Biochemist: The target is the LigA protein from Kutzneria, or possibly one domain of it: MPTIPAPRSACDPLRGAADTFIVSLHTVVHAPRQTARTRAVLRACRDHVSRFLPGLPSDARVINTRNCRDGGGGVLLLDHPLGVGDTCIVEYEVNLAPADHWEQVLTAPAWDLVIQVRFHAAAVPVRCWGYRGDRGGRVVEEAVGLTGGRSAHTVTLDARPGVHGIRWEWR

The starting design is a 76-residue minibinder: MSELEREALEEFLESQGIVVGIMKERFREFEEFMGQGDLEQAKLAAEYFNSNFNFFLAGISEFIEEFKKLQEELNQ

The two are predicted to dock like this:
């Protein structure tokens, strides 16, 4: 028998700690150039929510946004304040230095976490790995295959706080 | 239609395929919880499914409009 997922609540895991709950976070990375575009579905955990902290890498530079604005310092400003229970969709795109990985830091749980990497046709890696690390520092890796010859992805349902990523090996 | 537009459409289709996979998993969770009589968890799984389904429908609507524009360009 498959294992039943642990019970969950829309705002329960970090009640009182976070302004927003992440319903869905879906990132498409284009490598090796390295841009990342994310669409996030957020639900407010309290009234007057106007900011979202997406957990961007420290070298990320925001180049595009939709339904939000770059607030600087790794903060996105929502176009309209949310009341408790309200949802919104924001999109943001960042430039990064070329790398052999993409990493999403979660400080709060997320229902659905998707990391998708699309490789330039002339620069396809030999292997890809999905990885995650918890607060204890333990890293778990799992090989992921290339689909369509040049993309890799991970889907993590009921994602826990910590580090989630894809890394690849050029050679 | 340009190579850039082709790449965007392929990326969109790939991304939506992943969303469909999530919808299937959330529906499977719903069925499992219903079979066990855990109606509270089944209700949450249904909410997850609906969220992904609405996201998918919105994306398809955008895709249809973009595909129509591509067809018009090819007919010139």
């Amino acid at each position: 028998m498959p294992t039943i997922p642990a019970p969950r609540s829309a705002c329960d895991p970090l009640r009182g700690a976070a302004d927003t709950f992440i319903v869905s976070l879906h990132t498409v990375v284009h490598a090796p150039r390295q841009t990342a575009r994310t669409r996030a579905v957020l639900r407010a955990c309290r009234d007057h929510v106007s900011r979202f902290l997406p957990g961007l890498p420290s070298d990320a530079r925001v180049i595009n946004t939709r339904n939000c604005r770059d607030g600087g310092g790794g903060v996105l400003l929502l176009d309209h304040p949310l009341g408790v229970g309200d949802t919104c969709i924001v999109e943001y795109e960042v430039n990064l230095a070329p790398a052999d990985h993409w990493e999403q830091v979660l400080t709060a749980p997320a229902w659905d976490l998707v990391i998708q990497v699309r490789f330039h046709a002339a620069a396809v890696p030999v292997r890809c790995w999905g990885y995650r690390g918890d607060r204890g520092g333990r890293v778990v890796e799992e090989a992921v295959g290339l689909t369509g010859g040049r993309s890799a992805h991970t889907v993590t349902l009921d994602a826990r706080p910590g580090v989630h990523g894809i890394r690849w090996e050029w050679r | 239609m340009s190579e850039l537009e082709r790449e965007a459409l392929e990326e969109f289709l790939e991304s939506q395929g992943i969303v469909v996979g999530i919808m299937k998993e959330r529906f499977r969770e719903f069925e499992e919880f219903m079979g066990q009589g855990d109606l509270e968890q089944a209700k949450l799984a249904a909410e997850y499914f609906n969220s992904n389904f609405n996201f998918f429908l919105a994306g398809i609507s955008e895709f249809i409009e973009e595909f129509k524009k591509l067809q018009e360009e090819l007919n010139q």

How does it sit?

Structural biologist: Its two helices lie against the target's strands and neighboring loops. The structures and outcomes I describe are computed, so they are plausible but unconfirmed by measurement.

Biochemist: Each swap goes into the best design so far. Binder Leu44 grazes target Arg8 and Ser9. Does leucine 44 to aspartate make a better or worse binder?

Structural biologist: Neither; it is predicted to stay comparable. Asp44 rests against target Pro7 and Arg8 without evident benefit.

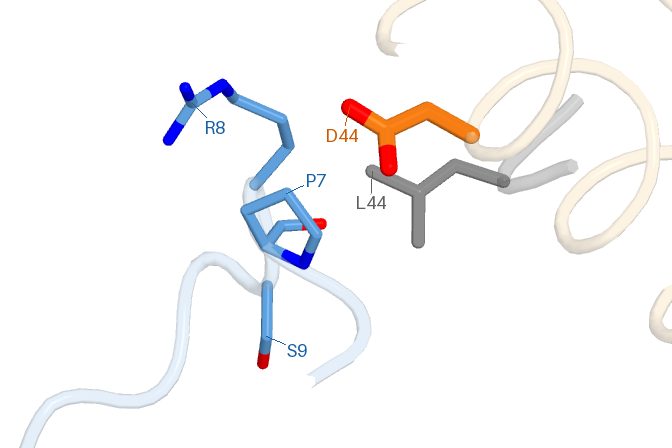
Leucine 44 to aspartate, with the old side chain gray, the new one orange, and target Pro7, Arg8 and Ser9 blue. Dashes in these pictures mark polar contacts in a single prediction; only those that persist from model to model count as bonds in the text.

Biochemist: In the first helix, Glu25 leans on target Leu157. What's the outcome of glutamate 25 to isoleucine?

Structural biologist: No meaningful predicted shift. Isoleucine keeps that contact, which apparently needs no charge.

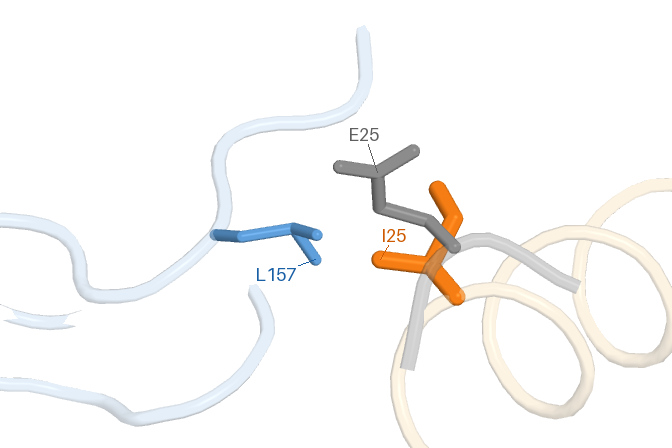
Glutamate 25 to isoleucine, beside target Leu157.

Biochemist: Back at the lightly touching Leu44, should I worry that leucine 44 to arginine wrecks binding?

Structural biologist: No, predicted binding holds. Arg44 finds no lasting partner, while binder Glu10 gains a salt bridge to target Arg150.

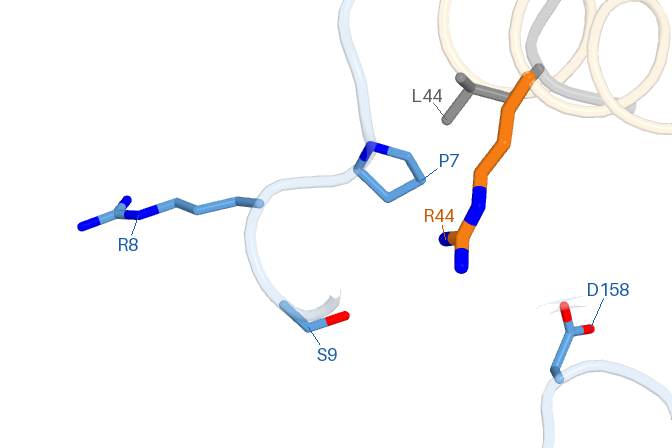
Leucine 44 to arginine, with target Pro7, Arg8, Ser9 and Asp158.

Biochemist: In the second helix, Gln41 touches target Pro7 and hydrogen-bonds to the Arg8 backbone. Is glutamine 41 to lysine better or worse?

Structural biologist: Comparable, by prediction. Lysine gives up those loop contacts, suggesting they contribute little.

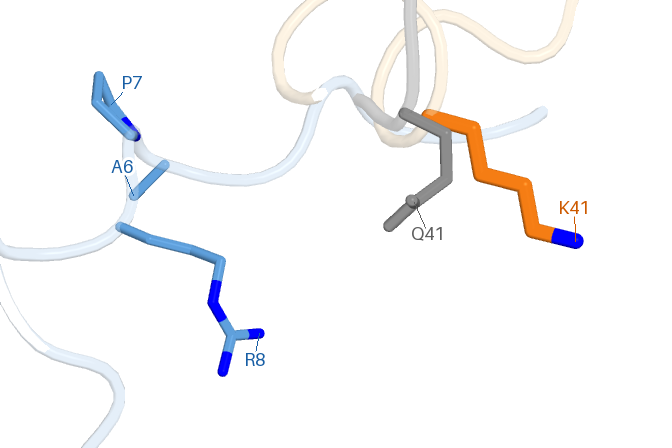
Glutamine 41 to lysine, with target Ala6, Pro7 and Arg8.

Biochemist: Arg26, in the first helix, forms salt bridges with target Asp112 and Asp158, hydrogen-bonds to the Trp111 backbone, touches Leu157 and lies near Arg8. What does arginine 26 to tryptophan do?

Structural biologist: It greatly reduces predicted binding. Tryptophan meets target Pro5 and Leu157 and hydrogen-bonds to Asp112, but a neutral ring cannot form salt bridges. That acidic patch probably needs a positive partner.

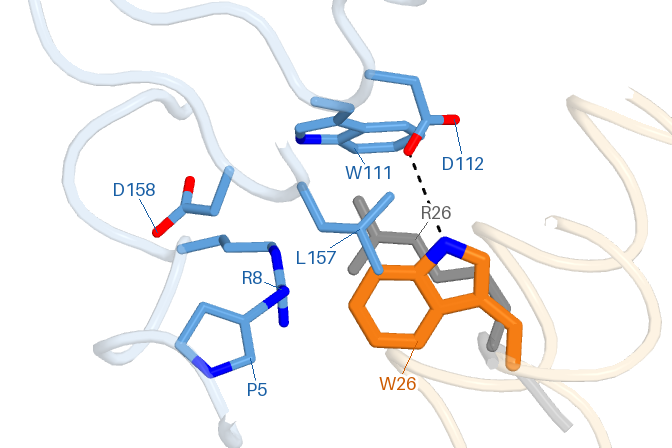
Arginine 26 to tryptophan, with target Pro5, Trp111, Asp112, Leu157 and Asp158.

Biochemist: Binder Glu32 just brushes target Ile4. Should glutamate 32 to aspartate worry me?

Structural biologist: No, it is expected to leave binding alone. The shorter side chain loses a seemingly marginal contact, and binder Glu10 again pairs with target Arg150.

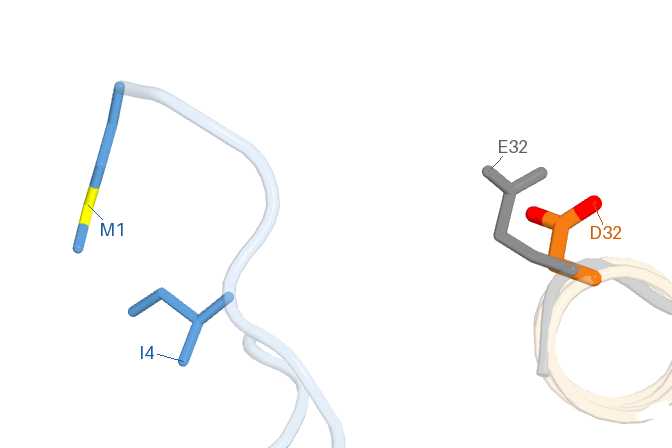
Glutamate 32 to aspartate, with target Met1 and Ile4.

Biochemist: Does trimming the side chain that skims target Arg8 and Ser9, leucine 44 to alanine, help or hurt?

Structural biologist: Neither, in the model. Alanine still grazes Arg8, and the same Glu10 bridge appears. With acidic, basic and small replacements all tolerated, position 44 looks peripheral.

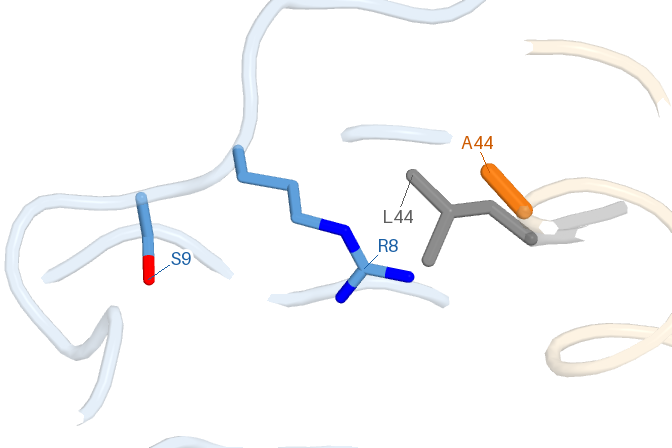
Leucine 44 to alanine, with target Arg8 and Ser9.

Biochemist: Late in the first helix, Gln36 scarcely reaches target Ile4. What comes of glutamine 36 to tyrosine?

Structural biologist: No real change in computed binding. The ring settles against Ile4, but covering this end of the target seems to add little.

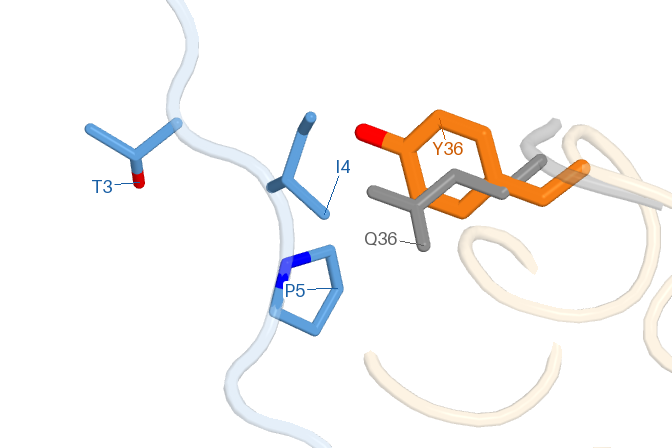
Glutamine 36 to tyrosine, with target Thr3, Ile4 and Pro5.

Biochemist: Binder Glu14 makes a salt bridge with target Arg118 and a hydrogen bond with Ser151. Is glutamate 14 to histidine cause for concern?

Structural biologist: Yes, binding is predicted to worsen. Histidine hydrogen-bonds to target Gln116 and Ser151, but Arg118 loses its bridges to both this position and binder Glu7. The missing negative charge is the likely cause.

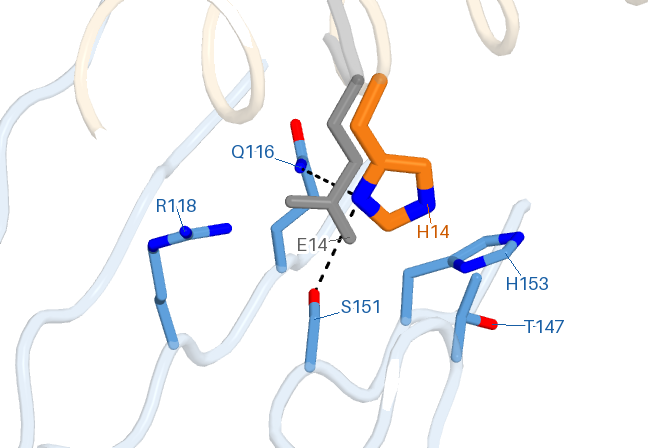
Glutamate 14 to histidine, with target Gln116, Arg118 and Ser151.

Biochemist: Midway along the first helix, Ile18 nestles against target Val114, Gln116 and His153. Is isoleucine 18 to asparagine better or worse?

Structural biologist: Far worse, by prediction. The variant has no reliable placement, so I cannot describe new contacts. Presumably a polar amide cannot replace the hydrophobic packing against these strands.

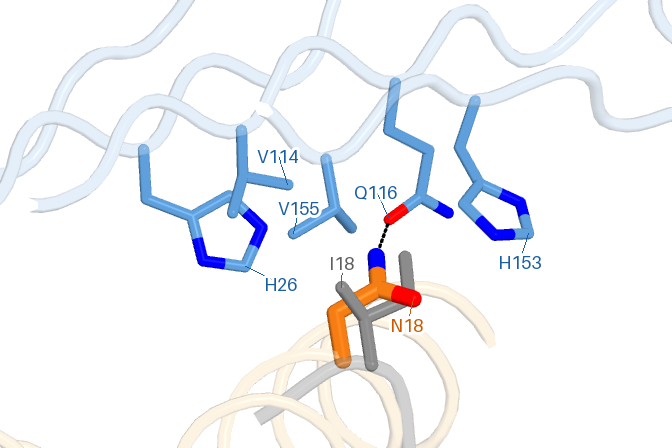
Isoleucine 18 to asparagine, with target Val114, Gln116 and His153.

Biochemist: Next door, Val19 lightly touches target His26. What's the outcome of valine 19 to tyrosine?

Structural biologist: No meaningful shift is predicted. Tyrosine lies against His26 and hydrogen-bonds to it, while binder Phe55 loses contact with target Arg39. Gain and loss may cancel.

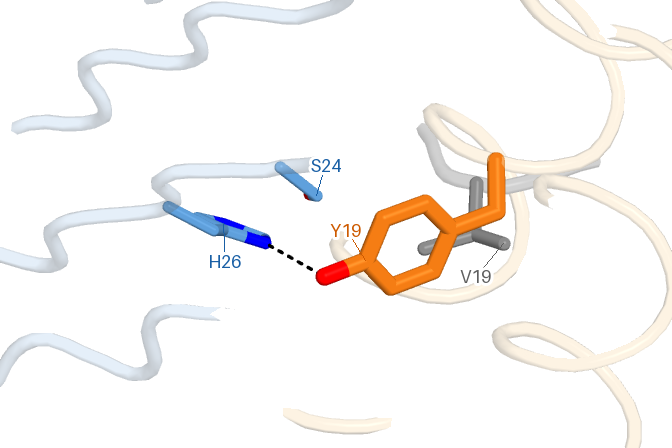
Valine 19 to tyrosine, with target Ser24 and His26.

Biochemist: Binder Ser15 hydrogen-bonds to target Gln116. Might serine 15 to leucine damage binding?

Structural biologist: Yes, modelled binding weakens. Leucine only skims target His26 and Gln116. Binder Ile18 also loses contact with Gln116, and binder Glu7 its bridge to target Arg118. A small polar group probably fits this spot better.

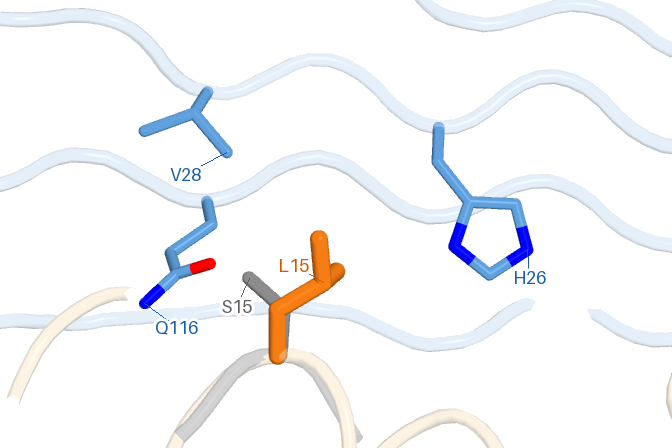
Serine 15 to leucine, with target His26, Val28 and Gln116.

Biochemist: Return to Glu14, the partner of target Arg118 and Ser151. Does glutamate 14 to phenylalanine make a better or worse binder?

Structural biologist: A worse one, the model predicts. The ring contacts target Gln116, Thr147 and His153, but the same Arg118 bridges vanish as with histidine. Added packing apparently cannot repay the lost charge.

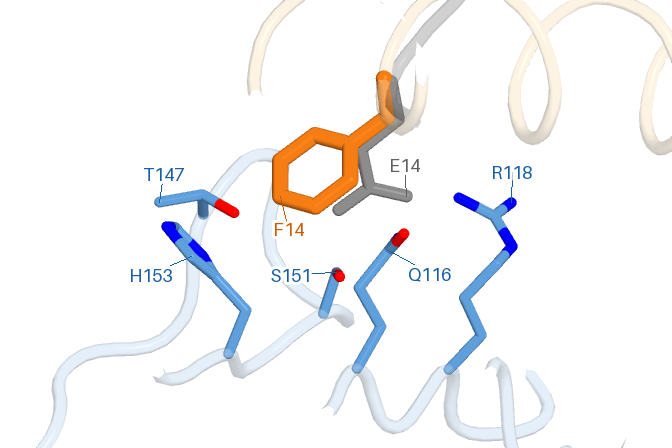
Glutamate 14 to phenylalanine, with target Gln116, Arg118, Thr147 and His153.

Biochemist: Binder Glu11 lies against target Val28 and Arg118, hydrogen-bonds to His30 and pairs with Arg37. What follows from glutamate 11 to aspartate?

Structural biologist: A predicted reduction. Aspartate keeps the His30 bond but bridges to Arg118 instead of Arg37. Binder Glu7 loses its bridges to target Arg118 and Arg150, although binder Ile18 picks up target His26. The charge is unchanged, so reach probably matters.

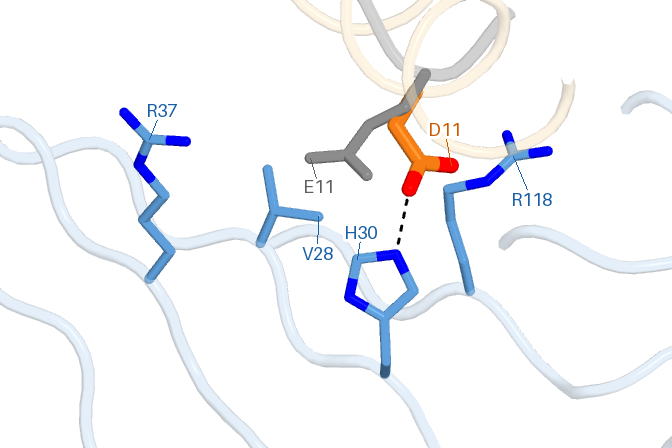
Glutamate 11 to aspartate, with target Val28, His30, Arg37 and Arg118.

Biochemist: Should I worry about isoleucine 18 to glutamate, at the contact with target Val114, Gln116 and His153?

Structural biologist: Yes, predicted binding falls sharply, again without a trustworthy pose. As with asparagine, a polar group seems ill-suited to this patch.

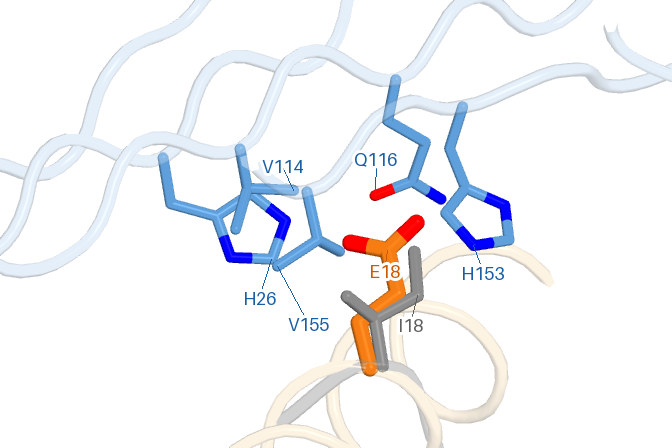
Isoleucine 18 to glutamate, laid onto the earlier design's pose, with target Val114, Gln116 and His153.

Biochemist: So the starting design remains the best design so far. In its second helix, Glu66 has no lasting target contact. Is glutamate 66 to aspartate better or worse?

Structural biologist: Better, by prediction, and this swap is carried forward. Asp66 forms salt bridges with target Arg37 and Arg66, despite the target's nearby Glu91. Binder Glu14 also settles against target Gln116, and binder Glu62 against target Arg66. The shorter side chain may hold its charge where the arginines can reach it.

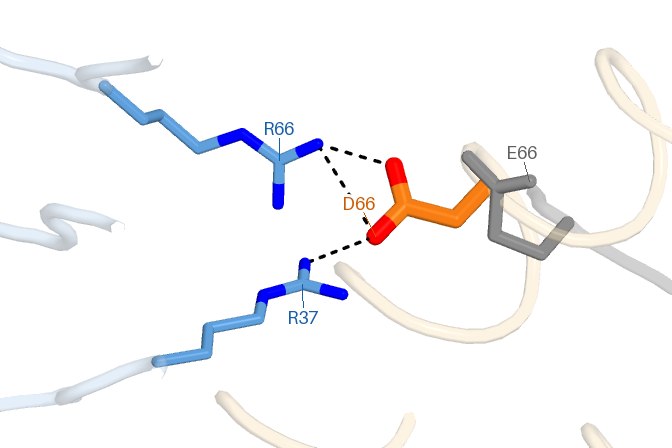
Glutamate 66 to aspartate, with the old binder laid onto the new pose beside target Arg37 and Arg66.

Biochemist: In that design, binder Glu62 pairs with target Arg39 and Arg66 and sits near Glu91. What's the outcome of glutamate 62 to phenylalanine?

Structural biologist: A predicted improvement, so it is kept. The ring lies against target Arg39, Arg66, Ile89 and Glu91. Binder Glu47 and Phe55 gain contacts with target Trp111 and Ile89 respectively, and binder Glu65 bridges to target Arg66. Arginines offer surfaces for an aromatic ring, and removing the repulsion with Glu91 probably helps too.

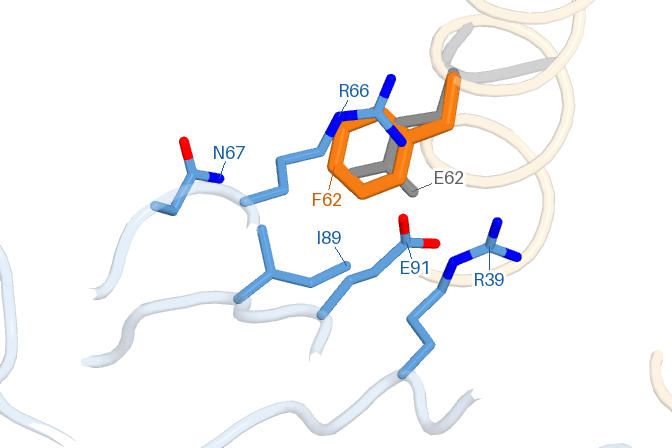
Glutamate 62 to phenylalanine, with target Arg39, Arg66, Ile89 and Glu91.

Biochemist: Which variant ranks best overall?

Structural biologist: The one combining glutamate 66 to aspartate with glutamate 62 to phenylalanine. Its interface is confidently modelled, and it is predicted to bind far better than the starting design.

Its sequence is: MSELEREALEEFLESQGIVVGIMKERFREFEEFMGQGDLEQAKLAAEYFNSNFNFFLAGISFFIEDFKKLQEELNQ

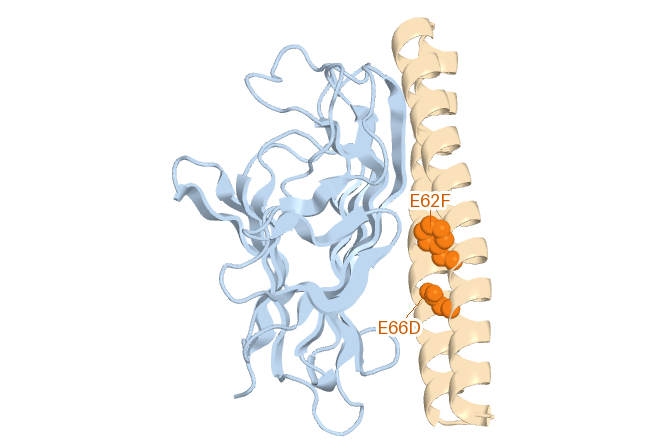
The whole final complex, with the target pale blue, the binder pale orange, and binder Phe62 and Asp66 as orange spheres.

Biochemist: What does this target want from a binder?

Structural biologist: On the first helix, the predictions favor hydrophobic Ile18 against the strands, positive Arg26 facing target Asp112 and Asp158, and small, polar Ser15 beside target Gln116. They also favor glutamates at 11 and 14, near target His30 and Arg118. On the second helix, they favor an aromatic ring at 62 and a short acid at 66, among the target's arginines.

Binder positions 19, 25, 32, 36, 41 and 44 tolerate the swaps tried, without predicted gain. The predictions argue most strongly against a polar residue at 18 or losing the arginine at 26, and also against removing the charge at 14, shortening the acid at 11, or putting a bulky hydrophobic side chain at 15.